# Mutating a nanobody against a PylC N-terminal domain-containing protein

The site on this Sphingobacteriaceae PylC N-terminal domain-containing protein posed a mixed chemical problem. Leucines and phenylalanines lay close to exposed backbone, an arginine and several aspartates, so a binder had to cover greasy surface while accommodating polar and charged neighbours.

Target sequence: MPYTLITAATGARAHQLKQAFGDDVLLGDYRELPAFMISSGKMVQLPNPASVSYAHQMLTFCLDNDVAAVFPLEDTEAALLSEAIQLFNEFNITLHLPDDL

Starting nanobody: DVQLVESGGGLVQAGGSLRLSCAASGFTVGNTYMYWGRQAPGKGREWVSGIEFGSDHKAYASSVKGRFTISRDNAKNTLYLQMNNLKPEDTALYYCAKLWWEAAYTDVYWGQGTQVTVSS

Here is the predicted structure of the unmutated complex.
Amino acid sequence: MPYTLITAATGARAHQLKQAFGDDVLLGDYRELPAFMISSGKMVQLPNPASVSYAHQMLTFCLDNDVAAVFPLEDTEAALLSEAIQLFNEFNITLHLPDDL
Amino acid sequence: DVQLVESGGGLVQAGGSLRLSCAASGFTVGNTYMYWGRQAPGKGREWVSGIEFGSDHKAYASSVKGRFTISRDNAKNTLYLQMNNLKPEDTALYYCAKLWWEAAYTDVYWGQGTQVTVSS
């Protein structure tokens, strides 16, 4: 079963959202994560939205990590990825944009 | 307004089958992630099954895999849960759910649920 990626994992919203899914969830953040969270496999380090190639870096991450759905919880992540929604759909990866975006 | 109305529950003997329905209004079922959860008396809510929009990827809790099937009918704006080979431990209040989140917060819409009781 492919993973659902939920971003902004240092915040409480990511953990609340995780409750709507089963065990195949990856929690990640572009911000610095404690080393033990990464080494234990509890969280993943994500590309930085400030990168000029952010959307392609996120697509590559999803393909490398068997991710088929993404919840970009930060406004900047959602806005940048929304511009690439057709590209993600072509690779069968669902982008879940916020309802108010 | 978003509303979810579950139906199709009842009393059934072990080994039996039920089909639950979740009639949705205020949004399009085919455009969002939808899931079923359940809550047995005295226990917390348990995720049962979810279905993605677009790809139609379906996921199941290990306790129900192979016995339950999630589906949707976009023309009727309805989500379904086909439950086969029911066991007493499947006894619970079953509810469907839709996520709603904005940039600042996350919430869940769900209905009142439909009771499923499996007798041995």
């Amino acid at each position: 079963m492919p993973y659902t990626l939920i971003t902004a994992a240092t915040g409480a919203r990511a953990h609340q959202l995780k409750q709507a899914f089963g065990d195949d969830v990856l929690l990640g953040d572009y911000r610095e994560l404690p080393a033990f969270m990464i080494s234990s496999g509890k969280m993943v380090q994500l590309p930085n939205p400030a990168s000029v190639s952010y959307a392609h870096q996120m697509l590559t991450f999803c393909l490398d990590n068997d991710v088929a759905a993404v919840f970009p919880l930060e406004d900047t992540e959602a806005a940048l990825l929304s511009e690439a929604i057709q590209l993600f759909n072509e690779f069968n990866i669902t982008l879940h944009l916020p309802d108010d975006l | 307004d978003v509303q979810l109305v579950e139906s199709g529950g009842g009393l059934v003997q072990a080994g039996g089958s039920l089909r639950l329905s979740c009639a949705a209004s205020g949004f399009t079922v085919g455009n969002t992630y939808m899931y079923w959860g359940r809550q047995a008396p005295g226990k917390g809510r348990e995720w049962v099954s979810g279905i993605e929009f677009g790809s139609d990827h379906k996921a199941y809790a290990s306790s129900v895999k192979g016995r339950f099937t999630i589906s949707r009918d976009n023309a009727k704006n309805t989500l379904y849960l086909q439950m086969n080979n029911l066991k007493p431990e499947d006894t619970a209040l079953y509810y469907c759910a839709k996520l709603w989140w904005e940039a600042a917060y996350t919430d869940v819409y769900w209905g009142q649920g439909t009771q499923v009781t499996v007798s041995s």

All structures and binding effects described here came from computation, not measurement. Each candidate carried one mutation and was compared with the working design, the best up to that point. Numbering is sequential along each chain and follows no antibody scheme.

## W to F at position 101

Changing W to F at position 101 lowered predicted affinity. This CDR3 tryptophan had rested against target F71, L73, H96, L97 and P98, with a backbone hydrogen bond to D99. The candidate could not be placed reliably, perhaps because one ring covered too little of that patch.

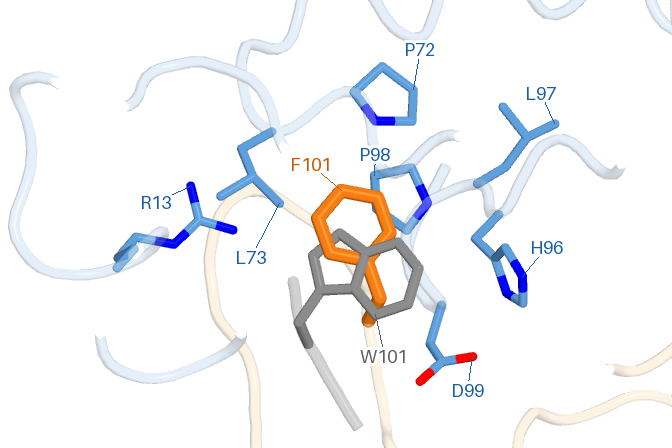
W to F at position 101 on the earlier pose, with the old side chain gray, the new one orange and target residues, including L73 and P98, blue. Dashes in these pictures mark polar contacts in a single prediction; only those that persist from model to model count as bonds in the text.

## S to G at position 55

Predicted affinity held steady with S to G at position 55, which was not kept. The CDR2 serine had only grazed target N92 and T94, so little was lost when glycine made no lasting contact.

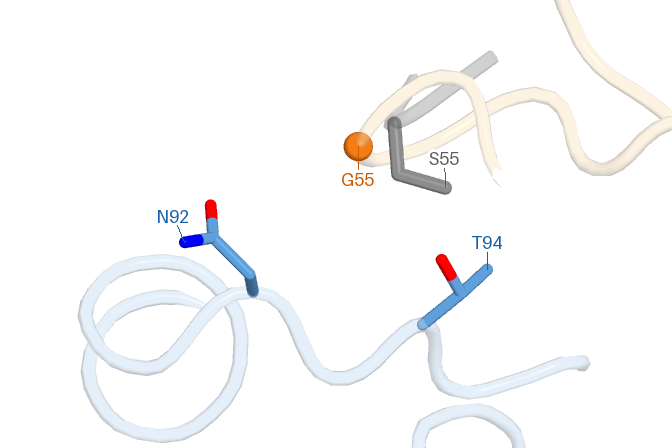
S to G at position 55, near target N92 and T94.

## L to N at position 99

The modelled interaction got weaker with L to N at position 99, in CDR3. Leucine had nestled among target L17, A20, F21 and F71, whereas asparagine gave no dependable pose. A polar amide probably found few replacements for water among these nonpolar side chains.

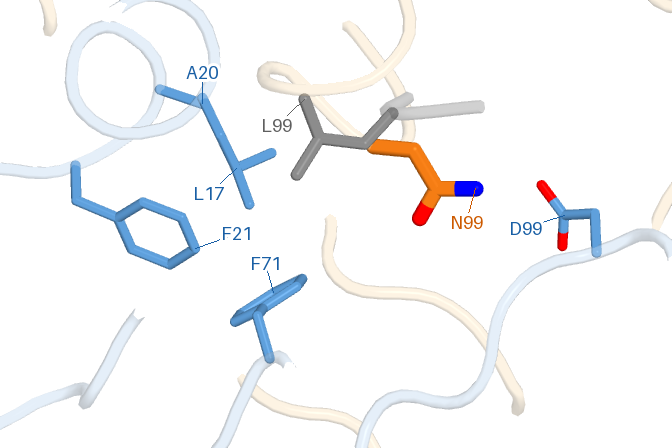
L to N at position 99 on the earlier pose, beside target L17, A20, F21 and F71.

## W to E at position 101

Mutating W to E at position 101 reduced predicted affinity. Tryptophan's broad contact around target F71 and L97 gave way to an uncertain binding mode. Glutamate likely suffered from bringing charge to a largely hydrophobic patch.

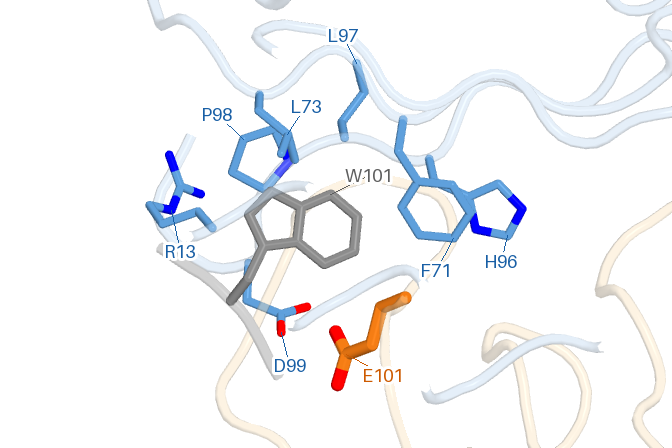
W to E at position 101 on the earlier pose, near target F71, L97 and D99.

## A to D at position 103

With A to D at position 103, predicted affinity was lower. The CDR3 alanine had hydrogen-bonded to target R13 through its backbone, and aspartate yielded no trustworthy complex. Repulsion from nearby target E74 and D75 was a plausible cause.

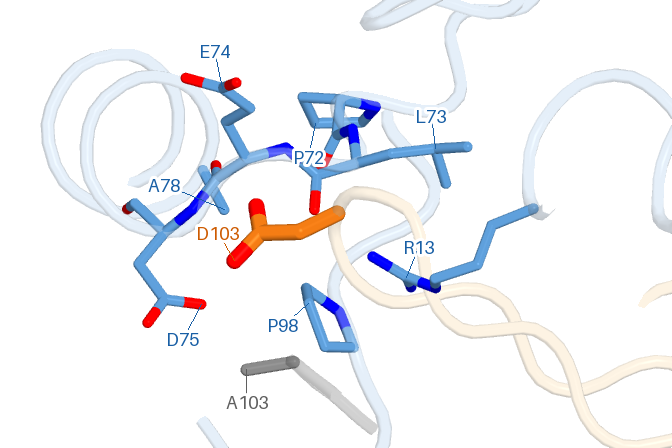
A to D at position 103 on the earlier pose, near target R13, E74 and D75.

## F to M at position 53

F to M at position 53 weakened the modelled interaction. The CDR2 ring had lain against target T94 and H96, on a strand. With methionine the pose was doubtful, suggesting that a flexible chain substituted poorly for a flat ring.

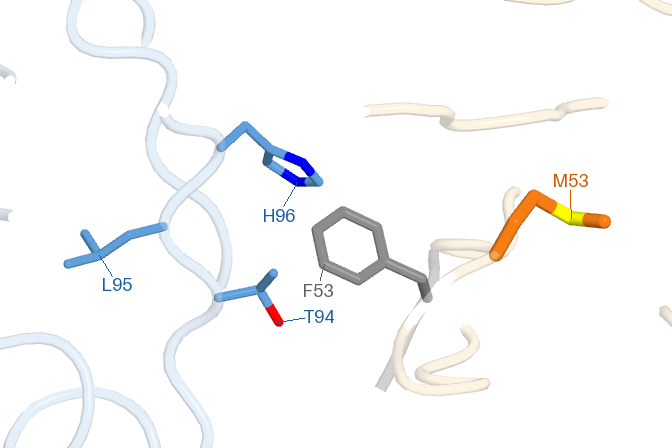
F to M at position 53, beside target T94, L95 and H96.

## E to G at position 102

Predicted affinity was far higher with E to G at position 102, and this candidate became the working design. The CDR3 glutamate had pressed against target D100, bringing two negative charges together. Glycine removed that contact while preserving the backbone hydrogen bond to target R13.

Relief of repulsion or crowding apparently outweighed two losses: binder K98's salt bridge to target D99 and binder W47's packing against target A20.

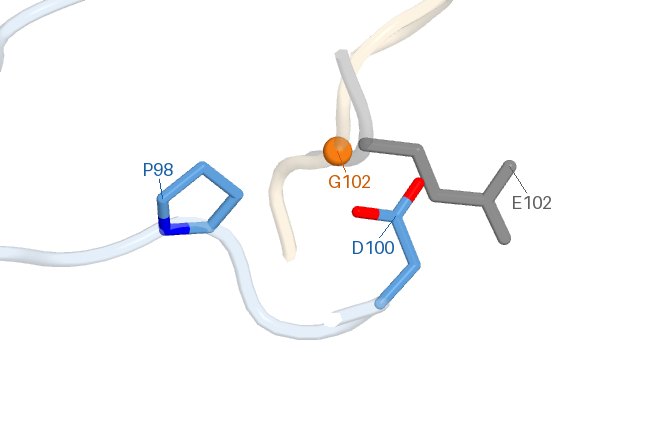
E to G at position 102, near target P98 and D100.

## W to D at position 101

W to D at position 101 made the modelled interaction far weaker. Tryptophan's contacts had by now extended to target P72, while aspartate produced no convincing pose. Together with phenylalanine and glutamate, this pointed to a need for a large aromatic surface.

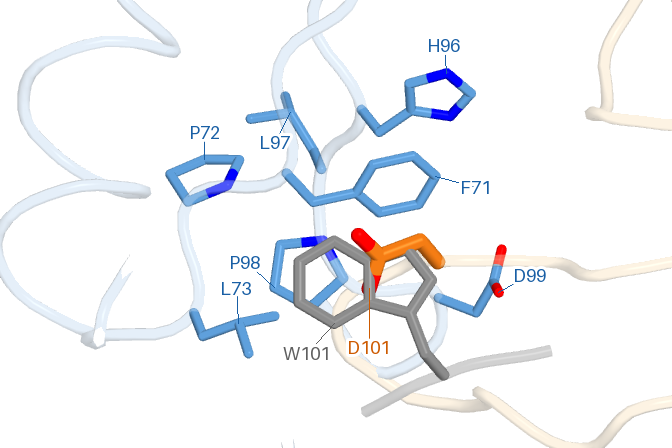
W to D at position 101 on the earlier pose, beside target F71, P72 and L73.

## H to E at position 57

Predicted affinity fell sharply with H to E at position 57, in CDR2. Histidine had touched target A68 and hydrogen-bonded to the backbone of N92. Glutamate left the binding mode unresolved, possibly because it offered neither a ring nor a side-chain hydrogen-bond donor.

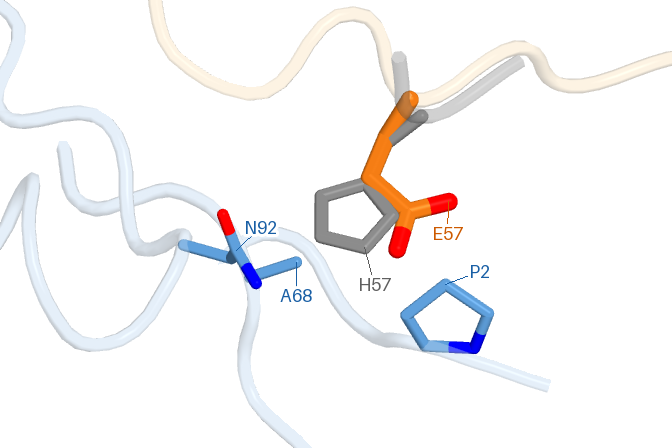
H to E at position 57, near target P2, A68 and N92.

## A to R at position 103

A to R at position 103 strengthened the modelled interaction and was carried forward. Arginine retained alanine's backbone hydrogen bonds, now to both target R13 and D100. It added packing against target D75, P98 and D100, salt bridges to both aspartates and a hydrogen bond to the D100 backbone.

The long, positive side chain seemed to suit this acidic edge. Elsewhere, binder Y105 gained a hydrogen bond to target D99, while binder L99 and W100 lost some packing.

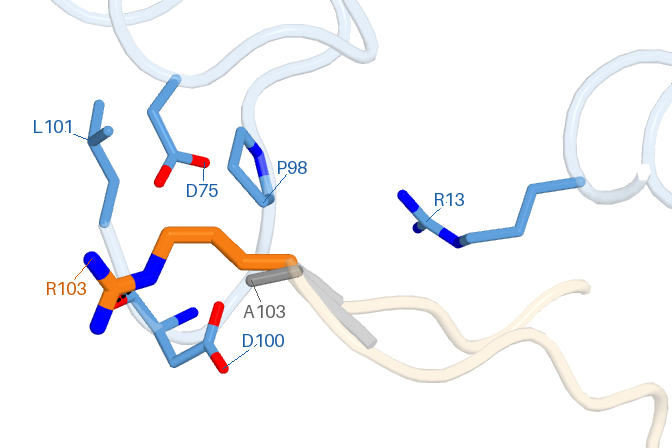
A to R at position 103, near target D75, P98 and D100.

## F to A at position 53

Trimming F to A at position 53 lowered predicted affinity. Alanine scarcely reached target T94 and H96, which the ring had covered, and the backbone hydrogen bond to T94 disappeared. As with methionine, the missing ring was the likely cost.

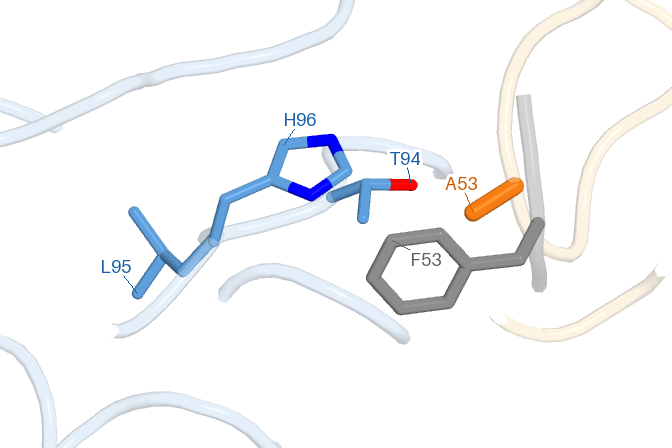
F to A at position 53, beside target T94 and H96.

## R to P at position 103

The modelled interaction weakened with R to P at position 103. Proline kept only the backbone hydrogen bond to target R13, giving up arginine's packing and salt bridges. Its lack of a backbone NH may explain why the backbone bond to target D100 also vanished.

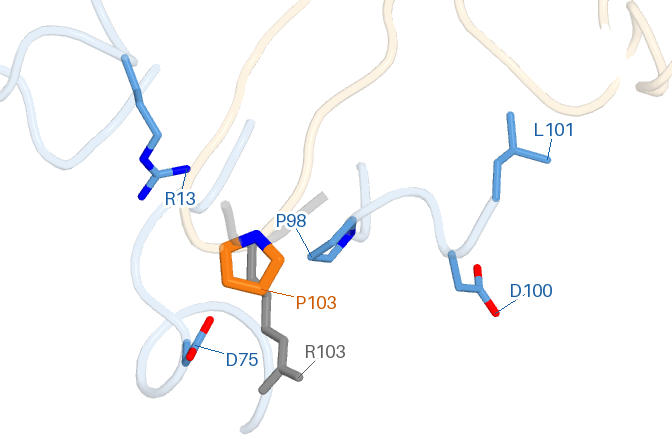
R to P at position 103, near target R13, D75 and D100.

## W to K at position 100

W to K at position 100 left predicted affinity about the same, so tryptophan stayed. Both residues merely brushed target D99 from CDR3, and lysine formed no salt bridge despite its complementary charge.

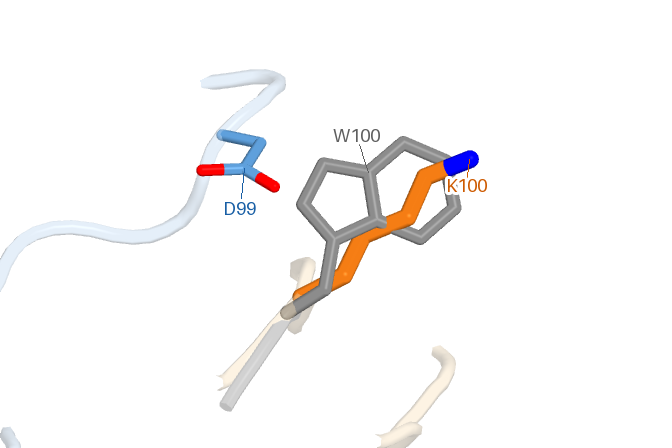
W to K at position 100, beside target D99.

## G to N at position 102

With G to N at position 102, predicted affinity was far lower. The backbone bond to target R13 survived, but asparagine leaned on target D100, and binder Y105 lost its bond to target D99. Since neutral asparagine and charged glutamate both trailed glycine, space or backbone freedom probably mattered beyond charge alone.

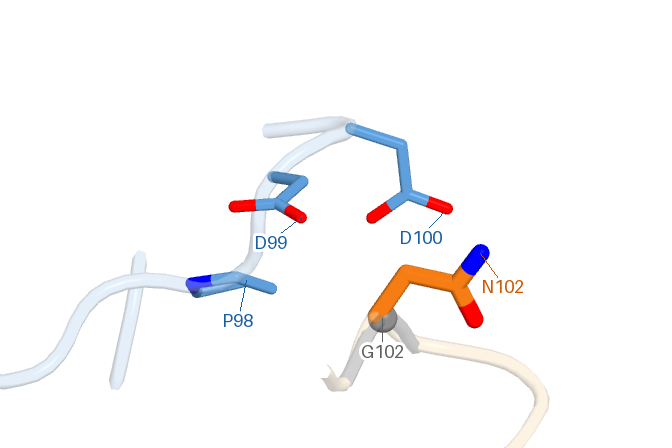
G to N at position 102, near target P98, D99 and D100.

## T to V at position 106

The modelled interaction got stronger with T to V at position 106, which joined the working design. The CDR3 threonine had contacted Q16 and L17 on a target helix, and valine reached R13 as well. Exchanging a hydroxyl for a methyl plausibly suited the leucine and its neighbours' carbon chains.

Binder W101 also gained contact with target L17, and binder E52 with target T94, although binder R103 lost its salt bridge to target D100.

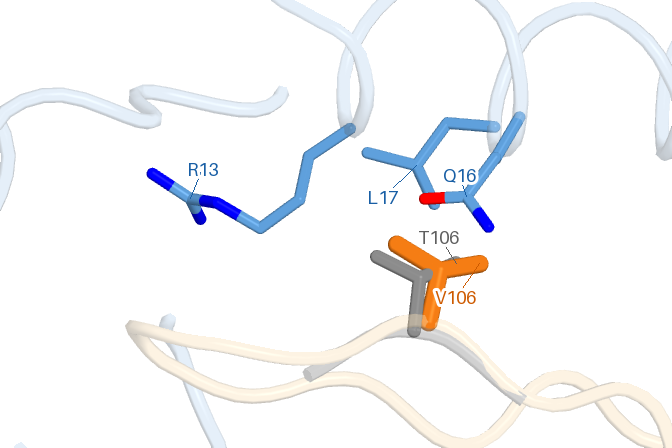
T to V at position 106, beside target R13, Q16 and L17.

## Y to D at position 33

Y to D at position 33 greatly reduced predicted affinity. The CDR1 tyrosine had covered target A20 and F21 and hydrogen-bonded to the A20 backbone. No reliable pose emerged for aspartate, which was probably too short and too charged for either role.

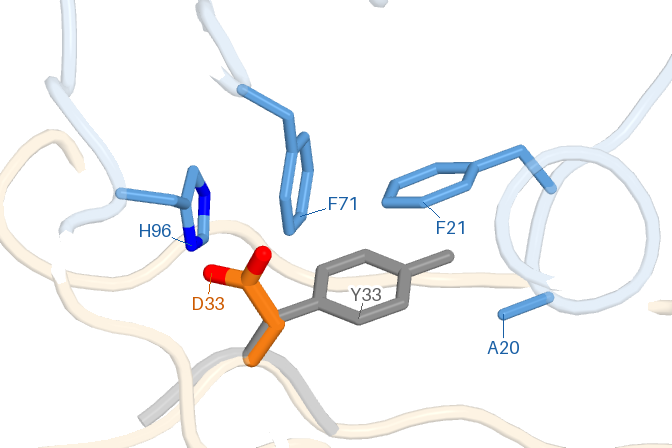
Y to D at position 33 on the earlier pose, near target A20 and F21.

## R to H at position 103

Predicted affinity hardly moved with R to H at position 103, and arginine was retained. Histidine preserved the backbone bonds to target R13 and D100 but lost arginine's packing and its salt bridge to target D75. That bridge therefore seemed dispensable here, though new contacts from neighbouring binder residues may have compensated.

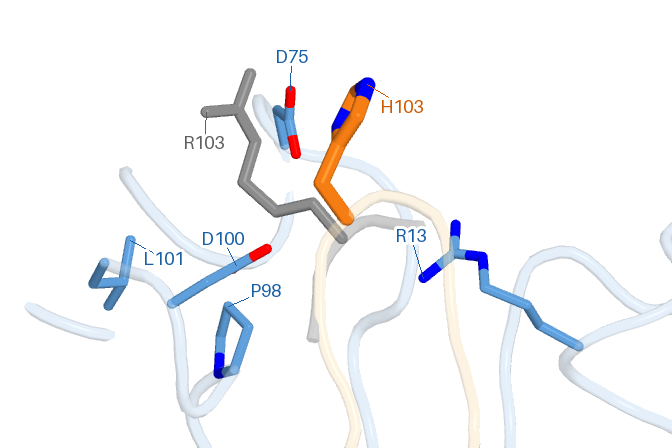
R to H at position 103, near target R13, D75 and D100.

## Y to A at position 105

After Y to A at position 105, the modelled interaction was essentially unchanged, and the working design stood. The CDR3 tyrosine's hydrogen bond to target D99 was lost, and alanine only skimmed target R13. Other contacts shifted both ways, offering no clear explanation.

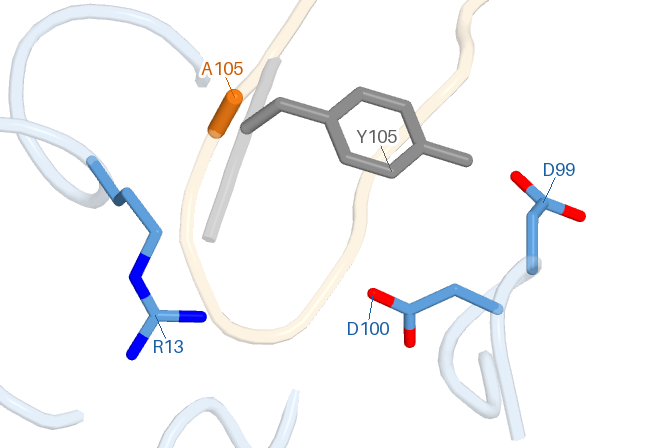
Y to A at position 105, near target R13, D99 and D100.

## The resulting design

The best design combined E to G at position 102, A to R at position 103 and T to V at position 106. Its predicted affinity was far higher than the starting nanobody's, and its interface was modelled with confidence.

Final sequence: DVQLVESGGGLVQAGGSLRLSCAASGFTVGNTYMYWGRQAPGKGREWVSGIEFGSDHKAYASSVKGRFTISRDNAKNTLYLQMNNLKPEDTALYYCAKLWWGRAYVDVYWGQGTQVTVSS

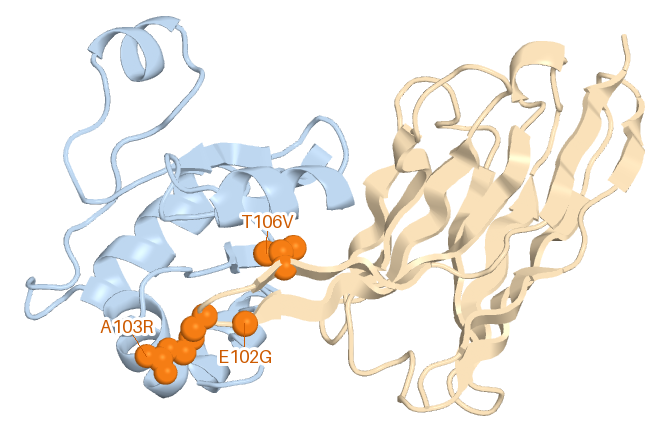
The final complex, with the target pale blue, the binder pale orange and side chains that differ from the start as orange spheres.

## What this target wants from a binder

The predictions favored a hydrophobic centre in CDR3, with a large aromatic at binder position 101 and a nonpolar side chain at 99, both meeting target L17 and F71. Around it, they favored binder Y33, F53 and H57, ring-bearing residues that combined packing with hydrogen bonds, and valine over threonine at 106.

Beside the target's acidic tail, glycine was preferred at binder position 102. Arginine or histidine served at 103, where proline fared worse. Binder positions 55, 100 and 105 each tolerated the one mutation tried.

The predictions argued against shrinking the aromatics at binder positions 53 and 101, or placing asparagine at 99 or 102. Acidic side chains were disfavored wherever they were compared, at binder positions 33, 57, 101, 102 and 103.